Side-chain edits to an antibody Fv against a bacterial ADP-ribosyltransferase

The target is NAD(+)--protein-arginine ADP-ribosyltransferase from Flavobacteriales: MTAEYSAMKDLMMLACSKLPKQLNVTVFRGAGLTESNFEKTLIKGQKFNFKGHFTSSSIDDFIADDFRRVGNGDVIWQIESKTGVDLKMINSSESEVLFKPYTQYELIDIVSSTKNHNVYIYKIKEL

The starting Fv, with each chain numbered sequentially and prefixed H: or L: (target residues go unprefixed), is: VH: QVQLQQSGPRLVRPSQTLSLTCAISGDSITNFRALWNWIRQSPSRGLEWLGYTLYVFRWTNDYAVSVKSRITVNPDTSRNQFTLQLNSVTPEDTALYYCARSDRLTEETYWGQGTLVTVSS VL: QSALTQPASVSGSPGQSITISCTGTSSDIGNNDLVSWYQQHPDKAPKVLLYYVSKRPSGVSSRFSGSKSGNTASLTISGLQAEDQADYHCSSLTNDQKWVFGGGTKLTVL

All structures and effects on binding here are computational predictions, not measurements.

If V to M at position H:56 and R to G at position H:104 are made together, predicted binding is severely compromised. H:R104 normally hydrogen bonds to Y122 and the backbones of K40 and L42, and rests against T41 and I43. Glycine has no side chain to do this, a likely cause, although H:V56 on K40 and Y120 changes too. The variant cannot be placed reliably, and the start remains the current lead.

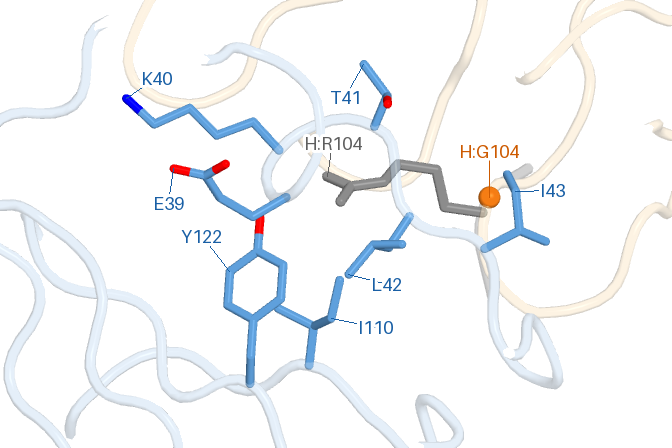
R to G at H:104, overlaid on the earlier pose, with the old side chain gray, the new residue orange and target residues including K40, L42 and Y122 blue. Here and below, any dashes link polar atoms that lie close in one sampled model; only those that persist from model to model count as bonds in the text.

Given Y to I at position H:52 and L to V at position L:93, the model expects improved binding. Either residue at H:52 only grazes T41, and L:V93 keeps the contact with I43. The smaller side chains may let their neighbours settle, since H:L54 now reaches K40 and H:R104 bonds to the E39 backbone, though other contacts lapse. Both edits pass into the current lead.

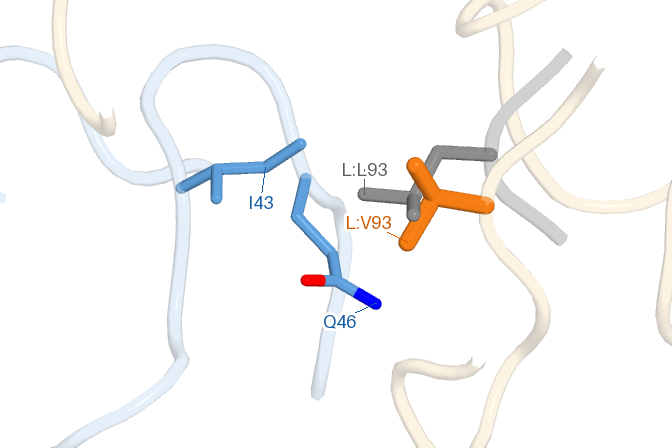
L to V at L:93, beside target I43 and Q46.

The variant bearing R to A at position H:58 and L to T at position L:34 is predicted to engage the target far less tightly than the current lead. Alanine relieves a like-charge approach to K40 but gives up the salt bridge to D74. Threonine still meets I43, G45 and Q46, with less hydrophobic surface, and L:Y52 loses its bond to the K44 backbone. Either edit could be responsible.

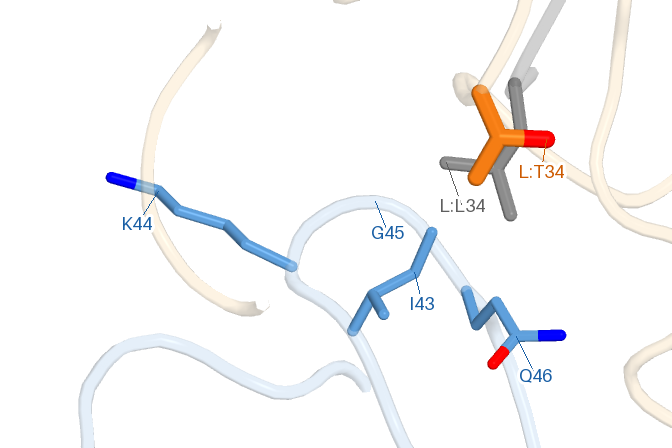
L to T at L:34, against target I43 through Q46.

Swap in V to L at position H:56 and F to G at position H:57, and modelled binding ends up about level with the current lead, which stays. Leucine extends to Y122, while glycine abandons the ring's packing on D74 and H117 through Y120. Gain and loss may cancel.

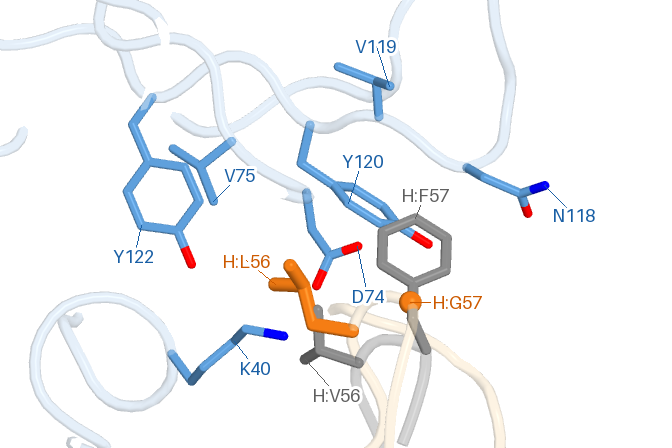
V to L at H:56 and F to G at H:57, near target K40, D74, Y120 and Y122.

In this model, V to L at position H:56 with F to S at position H:57 appears to leave the Fv better at binding. Leucine again reaches Y122, and serine stays against D74 while hydrogen bonding to the N118 backbone. Only H:57 differs from the previous variant, so serine earns the advantage over glycine, perhaps through that bond or a less flexible loop. This becomes the current lead.

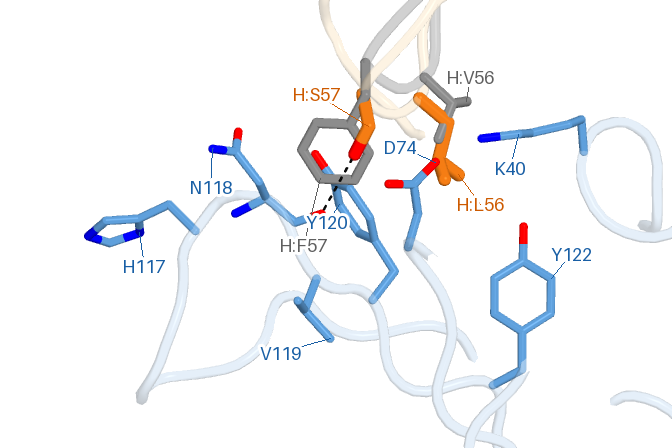
V to L at H:56 and F to S at H:57, near target D74, N118, Y120 and Y122.

With I to Y at position H:52 and V to L at position L:93, binding is expected to suffer. The restored residues actually touch more, tyrosine meeting T41 and leucine adding Q46, while L:Q97 leaves L42. The contacts offer no clear explanation, but the smaller pair is now preferred in a second background.

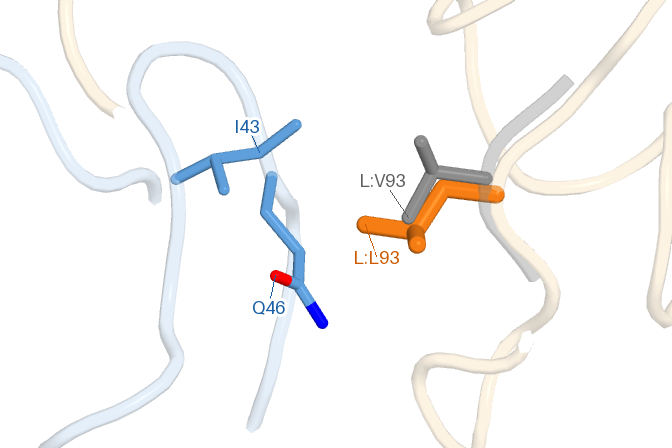
V to L at L:93, beside target I43 and Q46.

Given L to V at position H:56 and Q to K at position L:97, the model expects essentially unaltered binding, and neither is kept. Valine loses Y122 but holds K40 and Y120. Lysine drops glutamine's hydrogen bonds to T41 and the F38 backbone, yet lies along T41, L42 and Q46, suggesting that those bonds are dispensable.

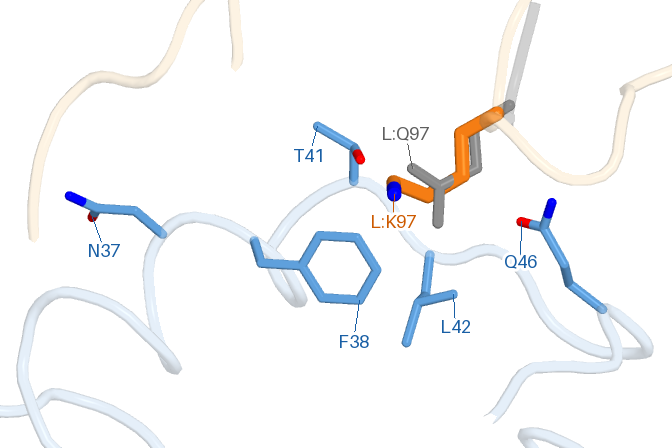
Q to K at L:97, among target F38, T41, L42 and Q46.

The variant carrying L to D at position H:35 and T to Y at position H:60 is computed to bind far less tightly, with no dependable pose. In the current lead, H:L35 only brushes I43 and H:T60 sits against helical N37 and K40. Tyrosine might crowd that helix, or aspartate might disturb the Fv's own packing.

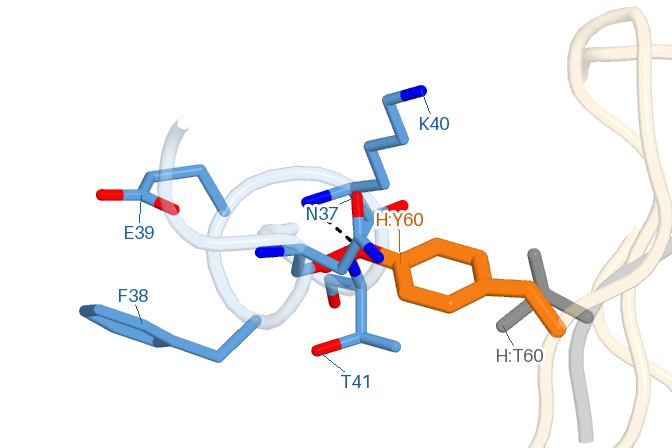
T to Y at H:60, beside target N37 through T41.

Swap in L to V at position H:35 and T to V at position L:94, and the Fv ends up a much weaker predicted binder. H:35 loses its glancing touch on I43, the L:94 backbone stops bonding to Q46, and L:N32 releases K47. These modest losses hardly explain so large a drop, so the edited residues may support loop shape.

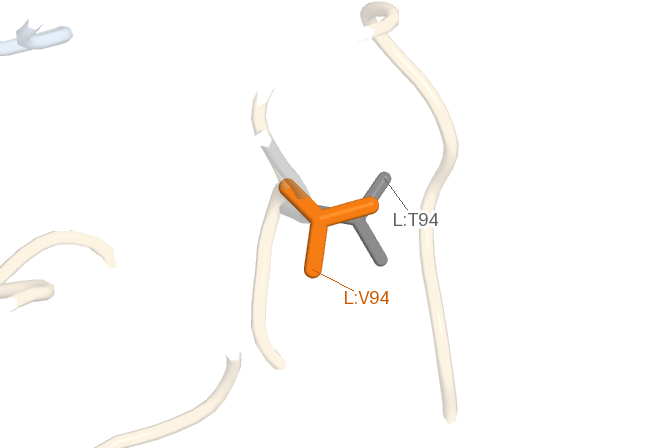
T to V at L:94, with no target residue near enough to draw.

In this model, L to R at position H:56 with L to H at position L:34 appears to make binding far worse. Arginine forms salt bridges to E39 and D74, and histidine bonds to the K44 backbone. However, arginine also sits near positive K40, while H:S57 and H:R58 both lose D74. The new polar contacts may not repay the ones displaced.

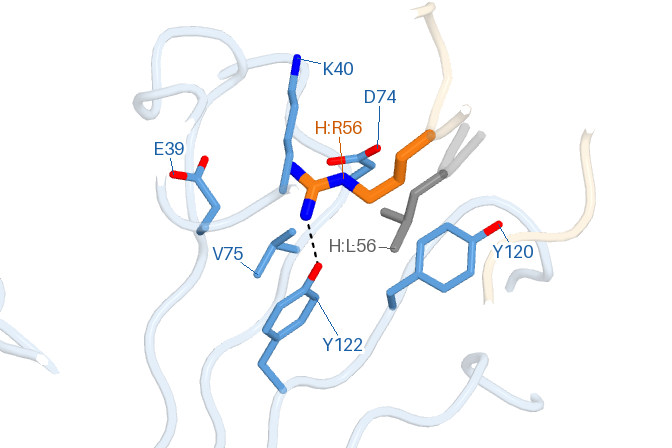
L to R at H:56, among target E39, K40, D74 and Y122.

If R to I at position H:58 and L to E at position L:34 are made, predicted binding falls sharply, and no trustworthy pose emerges. Isoleucine cannot pair with D74, and glutamate would bring a charge to where leucine covers I43, G45 and Q46. Both are plausible costs.

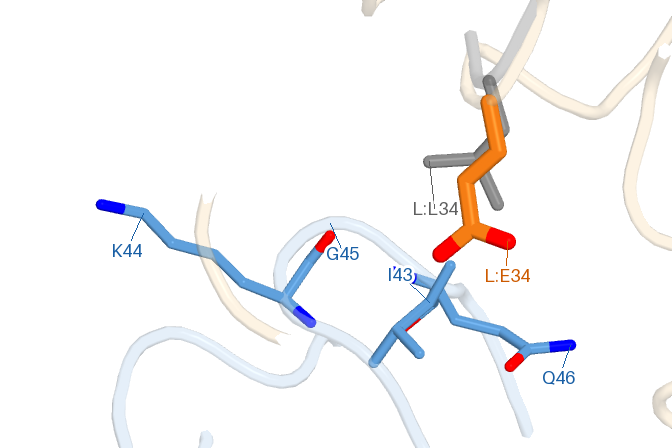
L to E at L:34, overlaid on the earlier pose beside target I43 through Q46.

Given L to N at position L:34 and Y to D at position L:52, the model expects diminished binding. Asparagine keeps only a faint touch on I43, and aspartate loses tyrosine's packing and backbone hydrogen bond at K44. Together they seem to loosen the light chain's hold on this stretch.

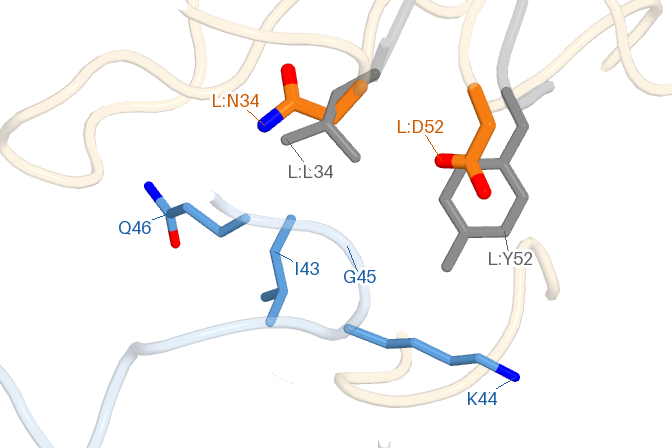
L to N at L:34 and Y to D at L:52, facing target I43 through Q46.

The variant bearing T to D at position H:60 and L to F at position L:34 is predicted to engage less tightly than the current lead. Aspartate trades N37 packing for a salt bridge with K40. Phenylalanine covers the same residues as leucine, so its bulk may fit less well, or the salt bridge may not repay desolvating the aspartate.

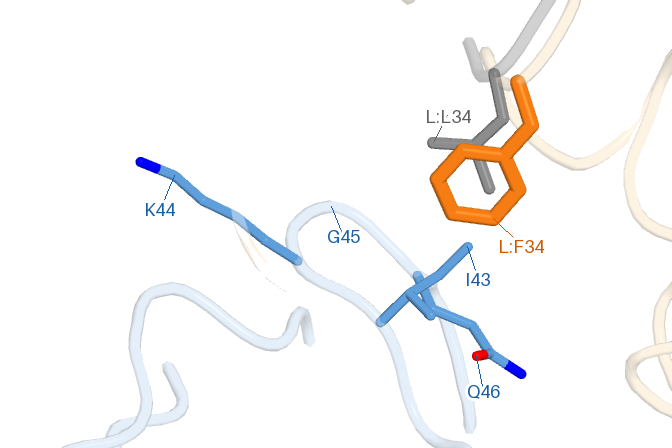
L to F at L:34, against target I43 through Q46.

Swap in N to L at position L:32 and Q to G at position L:97, and modelled binding ends up weaker. Leucine's side chain cannot reproduce asparagine's hydrogen bond to the K47 backbone. Glycine gives up the bonds to F38 and T41 along with packing on L42. This variant alone cannot apportion the cost.

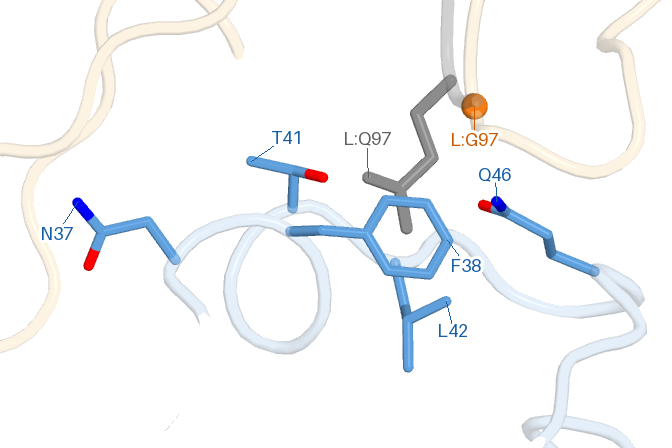
Q to G at L:97, near target F38, T41 and L42.

In this model, N to D at position L:32 with L to Q at position L:34 appears to leave the Fv worse at binding. Aspartate keeps the K47 backbone bond and adds a salt bridge there. Glutamine bonds to the K44 backbone but uncovers G45 and Q46, and that lost packing may outweigh the polar gains.

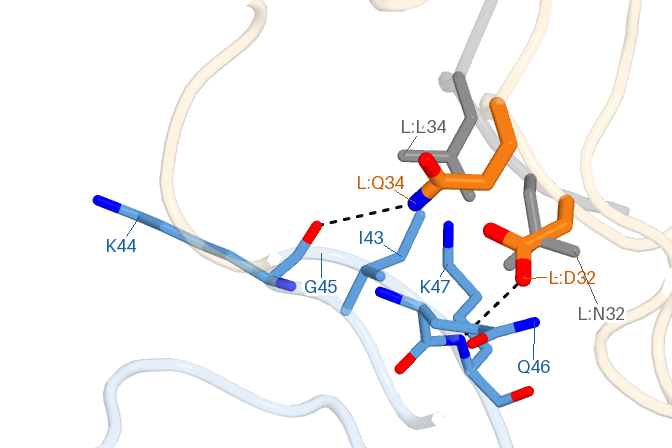
N to D at L:32 and L to Q at L:34, along target I43 through K47.

With V to I at position L:93 and Q to G at position L:97, predicted binding is about the same, and the current lead stands. Isoleucine keeps the I43 contact, while the L:Q97 hydrogen bonds and the L:T94 bond to Q46 disappear. Unless isoleucine compensates, this points to leucine at L:32 as the liability when this glycine appeared earlier.

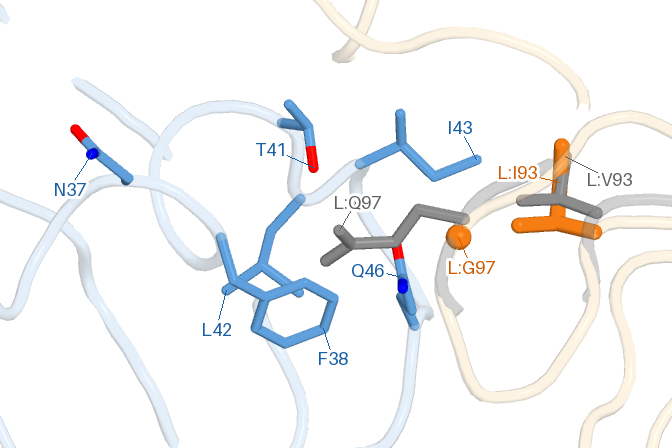
V to I at L:93 and Q to G at L:97, near target F38, T41, I43 and Q46.

Given L to R at position H:105 and N to T at position L:32, the model expects greatly diminished binding and finds no reliable placement. H:L105 lies on strand residues D109 and I110, where arginine may fit poorly despite the nearby acid. Threonine may also fall short of the K47 backbone.

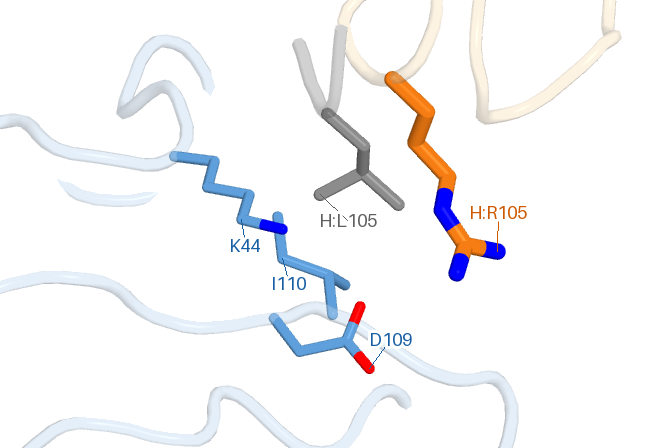
L to R at H:105, overlaid on the earlier pose near target K44, D109 and I110.

The best design overall carries H:I52, H:L56, H:S57 and L:V93. It is predicted to bind far better than the start, with a moderately confident interface: VH: QVQLQQSGPRLVRPSQTLSLTCAISGDSITNFRALWNWIRQSPSRGLEWLGITLYLSRWTNDYAVSVKSRITVNPDTSRNQFTLQLNSVTPEDTALYYCARSDRLTEETYWGQGTLVTVSS VL: QSALTQPASVSGSPGQSITISCTGTSSDIGNNDLVSWYQQHPDKAPKVLLYYVSKRPSGVSSRFSGSKSGNTASLTISGLQAEDQADYHCSSVTNDQKWVFGGGTKLTVL

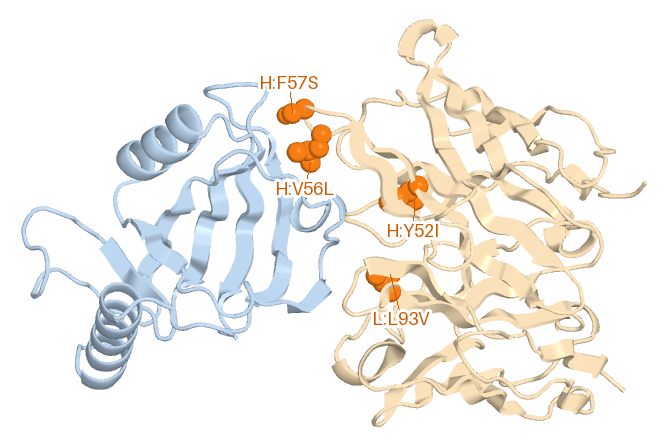
The final complex, with the target pale blue, the binder pale orange and side chains that differ from the start as orange spheres.

The predictions favor a binder that follows the target from K40 to K47, bonding to its backbone through H:R104, L:Y52 and L:N32, and covering I43 with aliphatic side chains at L:34 and L:93. Alongside, they favor hydrophobic packing on I110 and Y120 by H:F32, H:L105 and leucine or valine at H:56, with serine at H:57 for the N118 backbone and arginine at H:58 for D74. The compact H:I52 and L:V93 are preferred as a pair, while L:97 seems tolerant.

They argue against replacing L:L34 or H:L35, stripping the arginine from H:58 or H:104, putting arginine at H:56 or H:105, or adding bulk or charge at H:60. Because the edits come in pairs, most single-position preferences remain inferences, but every variant whose new side chain makes a salt bridge is still predicted to bind worse.